# Mutations in a minibinder against a Uma2 family endonuclease

Target, a Uma2 family endonuclease from Gammaproteobacteria (possibly one domain): MGLALKDTQHHCYGDYPAWPDDMRYELIDGNAYAMSPAPDLTHQDVAGEIYLQARLVLKGKSCRAFIAPVDVRLPKQNEADESIDTVVQPDVLVVCDSSKLDRRGVRGAPDWIVEVLSPSTAGHDQIRKQNLYERHGVKEYWVAG

Starting binder, 69 residues: MYLRPFLLMIRLFLRALVSDDPEERRRLLEELFRYHERHFGDPGISVDEVERRLARGEPVYMRFEDEDR

Here is the predicted structure of the unmutated complex.
């Protein structure tokens, strides 16, 4: 989880175009968190290898693997994309329901999410992320770190 | 962090996720749990419960951090 913004406004996916384009953000229940601009090479190596293994196993299957950056919009109901207040960027994910895929990323819960922790983020907010993903129907959440 | 066992576990889980054969799925999950216990400690959930949750589309959480005393 990145550095929280210093405002108290409830933010939605529709707010993204107005935000600085040199940073990526996650939204959790309307609260915006700025992500680090780039993870180190070790993080990239681990995430990349996980993605490679997922792509190899899923070759020829209906499930598809993706690697960050990918916006995953997690609606609570049938609200329009611009009103979604929970948007995450997992390091690696698998989606088996192709109806959740569109040109903006993923809408709805992936079947599998992996996040690769850095030493500075290990242990922080894992319980909050686990609870978030459970509420939204993510089948599997794995943390590497 | 033991990357090679973690990658094997990823392959085992994803093979189980996309398998059409319940017996193969069970075998893959059992092997996954054996590797988890060896390298990462008690997963905190049983193979039966994971299998049940996957069949019902319910969330599963597994811990992959080294256990210290």
């Amino acid at each position: 989880m990145g550095l929280a913004l210093k405002d108290t406004q409830h933010h939605c996916y529709g707010d993204y175009p107005a935000w600085p384009d040199d940073m990526r953000y996650e939204l959790i229940d309307g609260n915006a968190y700025a992500m680090s601009p780039a993870p180190d090479l070790t993080h990239q190596d681990v995430a990349g290898e996980i993605y490679l293994q997922a792509r190899l196993v899923l070759k020829g299957k209906s499930c598809r693997a993706f690697i960050a950056p990918v916006d995953v919009r997690l609606p609570k109901q049938n609200e329009a994309d611009e009103s979604i207040d929970t948007v995450v960027q997992p390091d690696v994910l698998v989606v088996c329901d192709s109806s959740k895929l569109d040109r903006r990323g993923v809408r709805g819960a992936p079947d599998w999410i992996v996040e690769v922790l850095s030493p500075s983020t290990a242990g922080h907010d894992q319980i909050r992320k686990q609870n978030l993903y459970e509420r939204h129907g993510v089948k599997e959440y794995w943390v590497a770190g | 962090m033991y990357l090679r066992p973690f990658l094997l576990m990823i392959r085992l889980f994803l093979r189980a996720l996309v398998s059409d054969d319940p017996e193969e799925r069970r075998r893959l999950l059992e092997e996954l749990f054996r590797y988890h216990e060896r390298h990462f400690g008690d997963p905190g959930i049983s193979v039966d419960e994971v299998e049940r949750r996957l069949a019902r589309g319910e969330p599963v959480y597994m811990r992959f951090e080294d256990e210290d005393r």

The target site combined a helical face, including Ile50, Gln53 and Val57, with strands bearing Trp112, Glu140 and Trp142. The binder's first helix lay across both, and its strand ran beside target residues 139–142. All structures and outcomes here were computed, and no binding was measured.

Each candidate carried mutations in the running best, initially the starting binder, and was compared with it.

## Met1Val and Glu58Thr

Valine in place of Met1 and threonine in place of Glu58 left predicted binding about the same. These loop residues had only grazed the target, Met1 at Ala144 and Gly145, and Glu58 at Lys139. The candidate's pose was too uncertain to interpret.

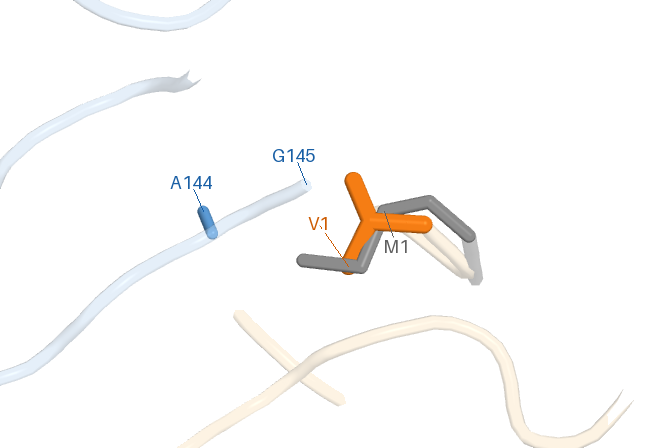
Met1Val near target Ala144 and Gly145, with the old side chain gray, the new one orange and target residues blue. Here and below, any dashes link polar atoms that lie close in one sampled model; the text goes by what most predictions agree on, which may be fewer bonds.

## Arg15Leu and Phe64Ser

Predicted affinity was essentially unchanged with leucine in place of Arg15 and serine in place of Phe64. Leucine settled against target Val57, which arginine had only brushed, while serine lost phenylalanine's packing on target Trp142. Gain and loss may have cancelled.

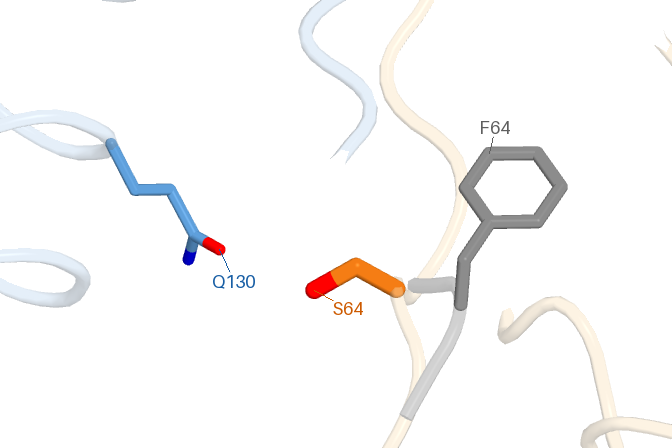
Phe64Ser with target Gln130, the old binder overlaid on the new pose.

## Phe6Tyr, Phe13Tyr and Leu32Phe

With tyrosines in place of Phe6 and Phe13, and phenylalanine in place of Leu32, predicted binding was weaker. No reliable pose emerged. Phe6 had nestled against target Ile50, Trp142 and Ala144, a nonpolar patch where a hydroxyl might be costly.

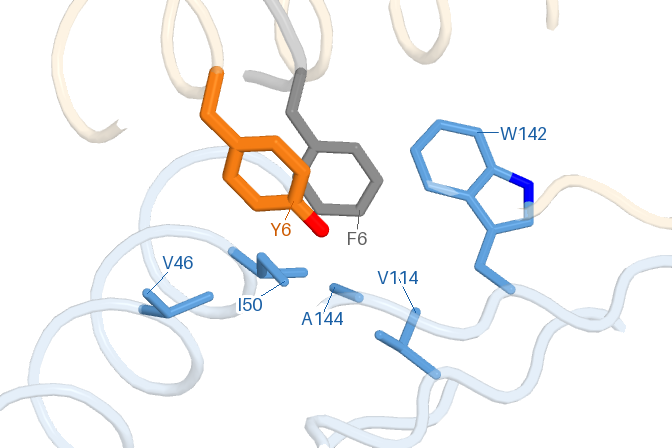
Phe6Tyr among target Val46, Ile50, Val114, Trp142 and Ala144.

## Met1Trp and Phe13Tyr

Tryptophan in place of Met1 and tyrosine in place of Phe13 made little difference to predicted affinity. Tryptophan reached target Val46 and Ala144, and tyrosine kept phenylalanine's contacts with target Trp112, Glu140 and Trp142. Tyr13 therefore seemed an unlikely sole cause of the preceding loss.

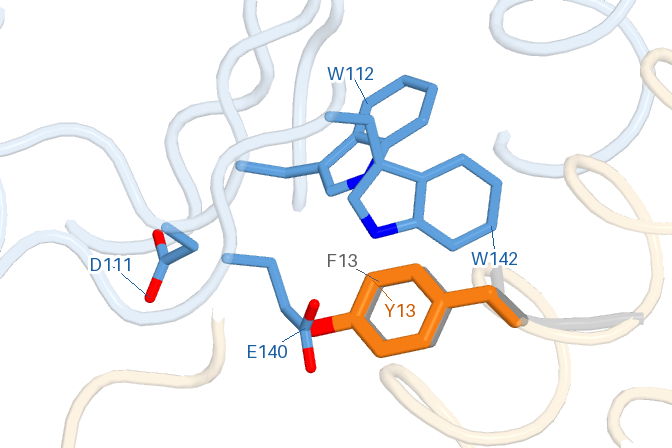
Phe13Tyr beside target Asp111, Trp112, Glu140 and Trp142.

## Leu14Trp and Tyr61Thr

Predicted affinity was lower with tryptophan in place of Leu14 and threonine in place of Tyr61. Leu14 had fitted against target Ala54, Val57 and Trp112, and Tyr61 against target Gln130 and Tyr141. Crowding at the first position or a missing ring at the second was plausible, but the new pose was unresolved.

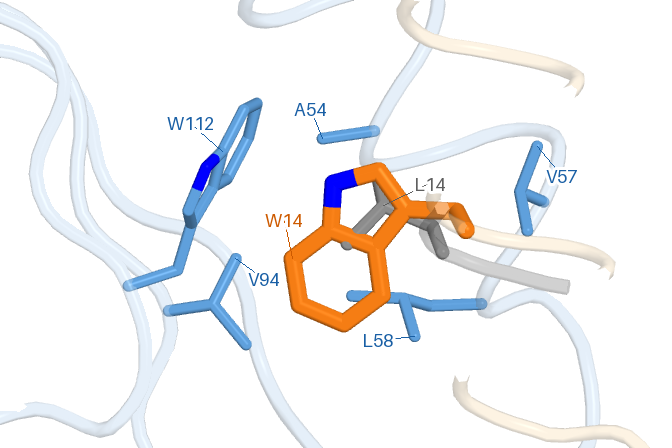
Leu14Trp among target Ala54, Val57, Leu58, Val94 and Trp112.

## Leu3Arg, Ile10Val and Tyr61His

Arginine in place of Leu3, valine in place of Ile10 and histidine in place of Tyr61 gave similar predicted binding. Arginine lost a marginal contact with target Val46. The shorter valine kept target Trp112 but no longer reached Ile50 or Trp142. Histidine left target Tyr141 and hydrogen-bonded to target Gln130, perhaps compensating.

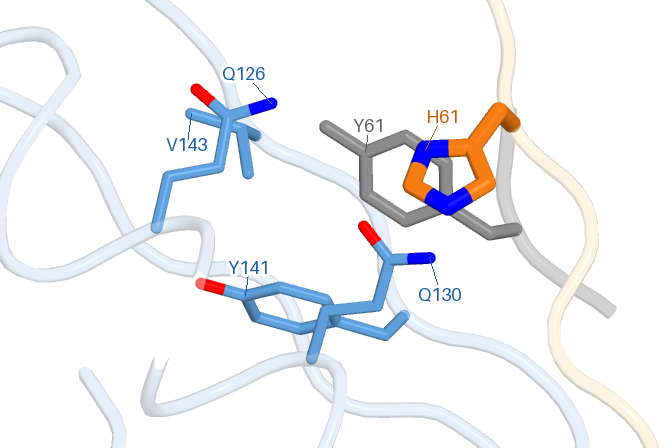
Tyr61His with target Gln126, Gln130, Tyr141 and Val143.

## Ile10Trp and Phe64Met

Tryptophan in place of Ile10, with methionine in place of Phe64, made predicted binding weaker. The space between target Ile50, Trp112 and Trp142 may have been too small for an indole ring, and Phe64's aromatic contact with target Trp142 was also removed. An uncertain pose left the cause open.

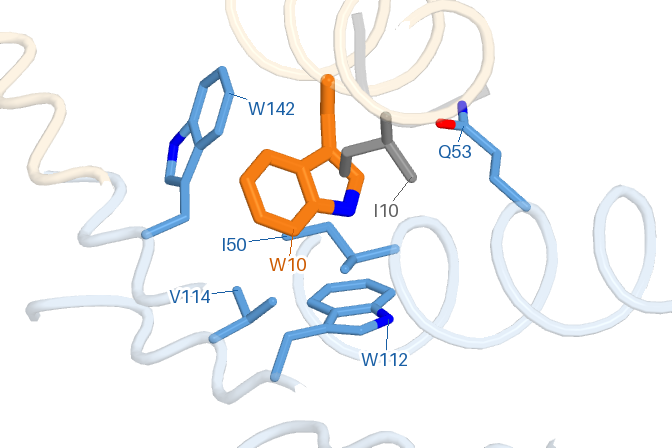
Ile10Trp amid target Ile50, Gln53, Trp112, Val114 and Trp142.

## Leu54Arg, Tyr61His and Arg63Thr

With arginine in place of Leu54, histidine in place of Tyr61 and threonine in place of Arg63, predicted affinity was higher. From the binder's third helix, arginine formed a salt bridge with target Glu140, which leucine had scarcely reached. Histidine added target Glu134 to the tyrosine's partners, and threonine grazed target Val143. Binder Met62 also gained a backbone hydrogen bond with target Tyr141.

Charge pairing and better strand pairing may both have helped. This candidate became the running best.

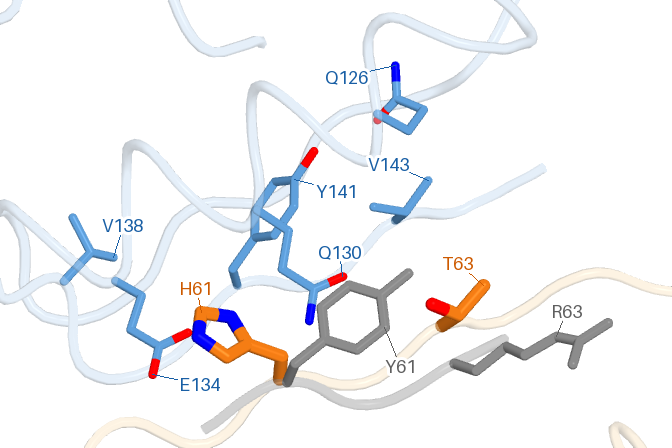
Tyr61His and Arg63Thr with target Gln126, Gln130, Glu134, Val138, Tyr141 and Val143.

## Met9Ile and Ile10Val

Predicted binding was stronger with isoleucine in place of Met9 and valine in place of Ile10. Isoleucine packed on target Trp142, which methionine had only skimmed, while valine gave up that ring but kept target Ile50 and Trp112. These first-helix neighbours may have shared the nonpolar surface better. Both were carried forward.

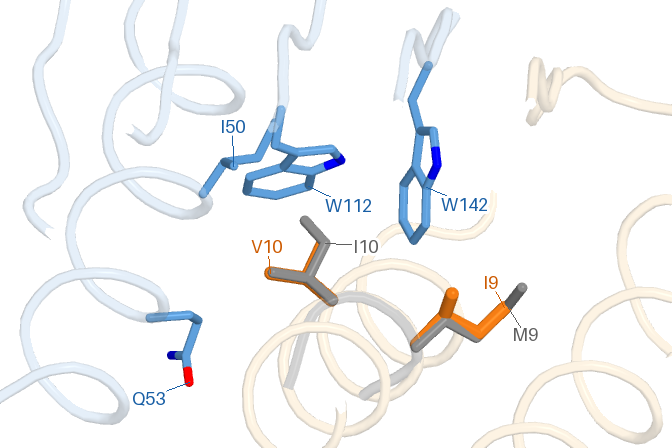
Ile10Val and Met9Ile against target Ile50, Gln53, Trp112 and Trp142.

## Arg11Asn and Arg54Trp

Asparagine in place of Arg11 and tryptophan in place of Arg54 resulted in lower predicted affinity. Asparagine kept the hydrogen bond to target Gln53 but lost packing there and on target Val57. Tryptophan exchanged the salt bridge to target Glu140 for a hydrogen bond and packing. Arginine's length and charge may have mattered.

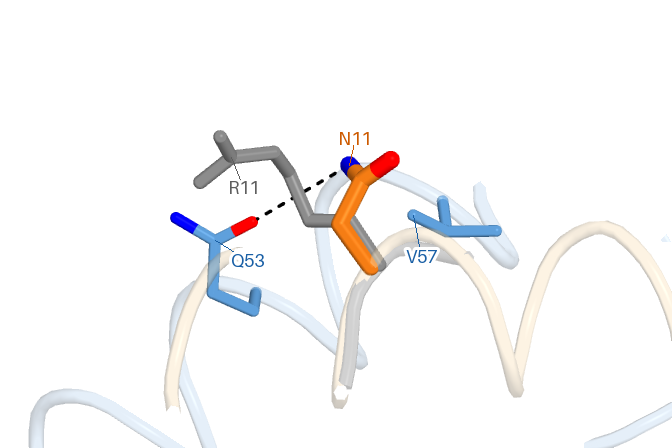
Arg11Asn beside target Gln53 and Val57.

## Leu7Lys and Phe13Trp

Predicted binding was much weaker with lysine in place of Leu7 and tryptophan in place of Phe13. Lysine retained target Glu49 and Gln53 but lost Ile50, while tryptophan kept all of phenylalanine's partners. A charge beside the nonpolar patch or excess bulk at position 13 could have contributed, though the contacts changed little for so large a drop.

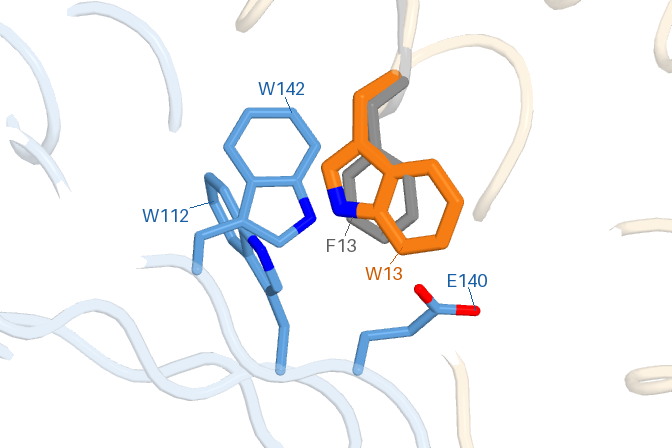
Phe13Trp against target Trp112, Glu140 and Trp142.

## Phe13Met and Phe64Thr

Methionine in place of Phe13 and threonine in place of Phe64 gave far lower predicted affinity. Methionine lost target Trp112. Threonine hydrogen-bonded to the backbone of target Val143 but lost the Trp142 packing and a backbone bond to target Gly145. Binder Val60 and Met62 also lost backbone bonds, suggesting that the strand pairing had loosened. Since Ser64 had been tolerated earlier, the missing ring alone was an incomplete explanation.

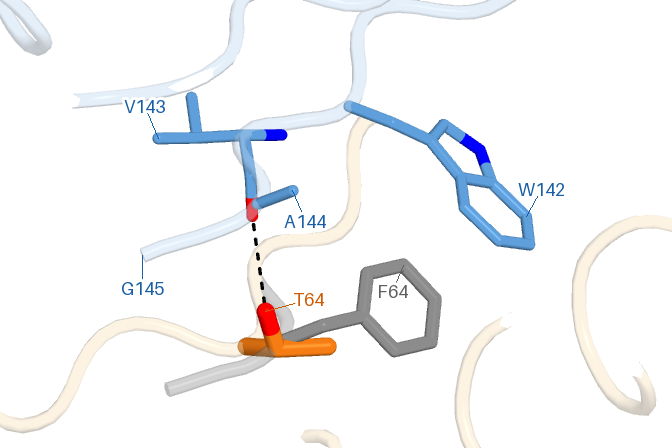
Phe64Thr alongside target Trp142, Val143, Ala144 and Gly145.

## Tyr2Asn and Leu32Phe

Asparagine in place of Tyr2 and phenylalanine in place of Leu32 produced stronger predicted binding. Neither residue at position 2 held a lasting target contact, and phenylalanine, on the second helix, rested on target Trp142 as leucine had. The contacts did not explain the gain. Both mutations entered the running best.

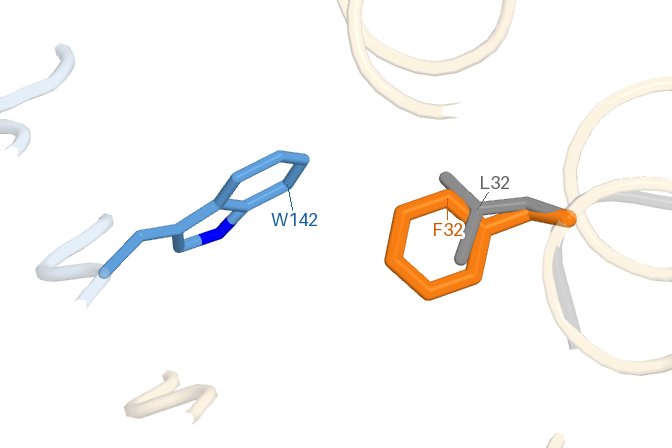
Leu32Phe next to target Trp142.

## Phe13Lys and Phe32Gly

Predicted affinity was higher with lysine in place of Phe13 and glycine in place of Phe32. Lysine kept the packing on target Trp112 and Trp142 and added a salt bridge to target Glu140. Its hydrocarbon stem and charged tip appeared to suit aromatic rings bordered by an acid.

Glycine gave up contact with target Trp142, and binder Leu17 gained target Cys63. Neither mutation was tested alone, and both were retained.

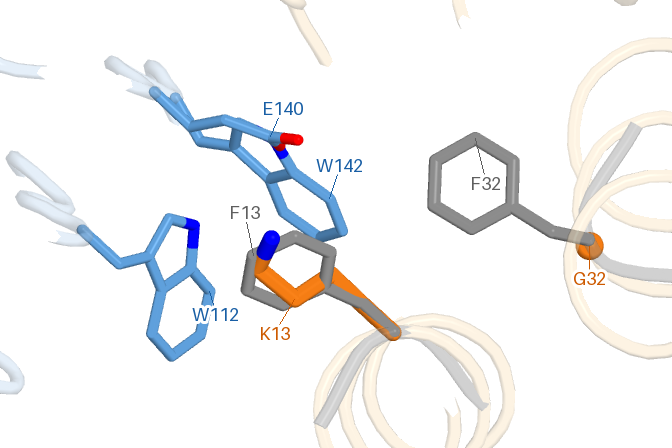
Phe13Lys and Phe32Gly with target Trp112, Glu140 and Trp142.

## Arg25Glu and Glu67Lys

With glutamate in place of Arg25 and lysine in place of Glu67, predicted binding was weaker. Neither position, in the second helix and the tail respectively, engaged the target steadily before or after, so the contacts offered no explanation.

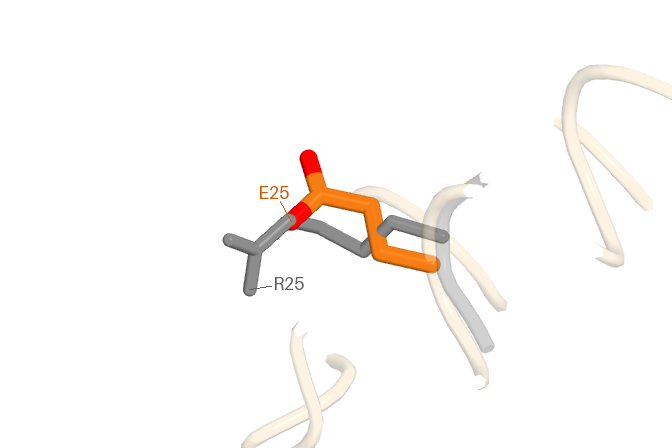
Arg25Glu, with no target residue near enough to be drawn.

## Phe6Gln, Leu7Ile and Val10Asp

Glutamine in place of Phe6, isoleucine in place of Leu7 and aspartate in place of Val10 made predicted affinity much lower. The old side chains had together covered target Ile50, Trp112 and Trp142. Burying an amide and a carboxylate there was probably unfavorable, although no dependable pose was obtained.

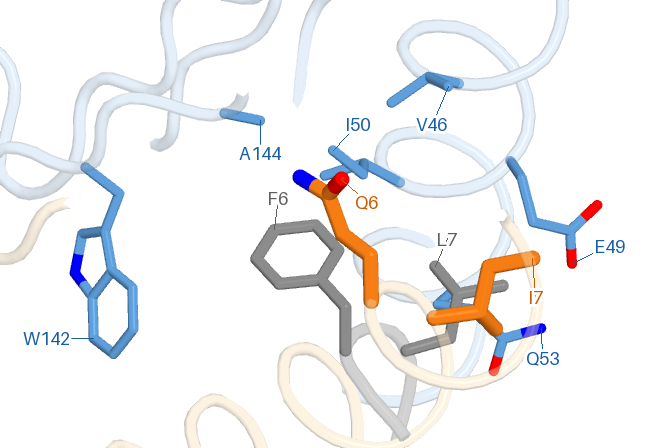
Leu7Ile and Phe6Gln with target Val46, Glu49, Ile50, Gln53, Trp142 and Ala144.

## The final design and the target's preferences

The Phe13Lys and Phe32Gly candidate was the best overall, with a confidently modelled interface and far stronger predicted binding than the start. It carried the new residues Asn2, Ile9, Val10, Lys13, Gly32, Arg54, His61 and Thr63.

Final binder: MNLRPFLLIVRLKLRALVSDDPEERRRLLEEGFRYHERHFGDPGISVDEVERRRARGEPVHMTFEDEDR

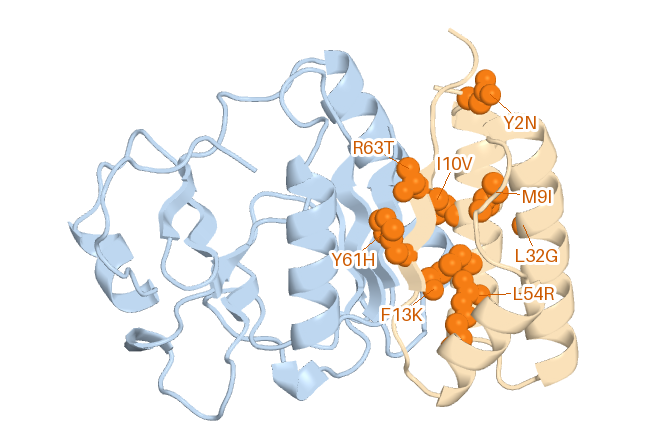
The final complex, with the target pale blue, the binder pale orange and side chains differing from the start as orange spheres.

The predictions favored a nonpolar face on the binder's first helix: phenylalanine at 6, leucines at 7 and 14, and compact branched residues at 9 and 10. These covered target Ile50, Val57, Trp112 and Trp142. Long, positive side chains suited the margins, with binder Arg11 at target Gln53, and binder Lys13 and Arg54 at target Glu140.

They also favored backbone pairing of binder residues 60, 62 and 64 with target residues 139–145, with histidine or tyrosine at binder position 61 and phenylalanine at 64.

Because mutations came in groups, the warnings remained tentative. The predictions argued against polar or charged residues at binder positions 6, 7 and 10, tryptophan at 10, 13 or 14, removing the arginines at 11 and 54, and changes that loosened the strand pairing.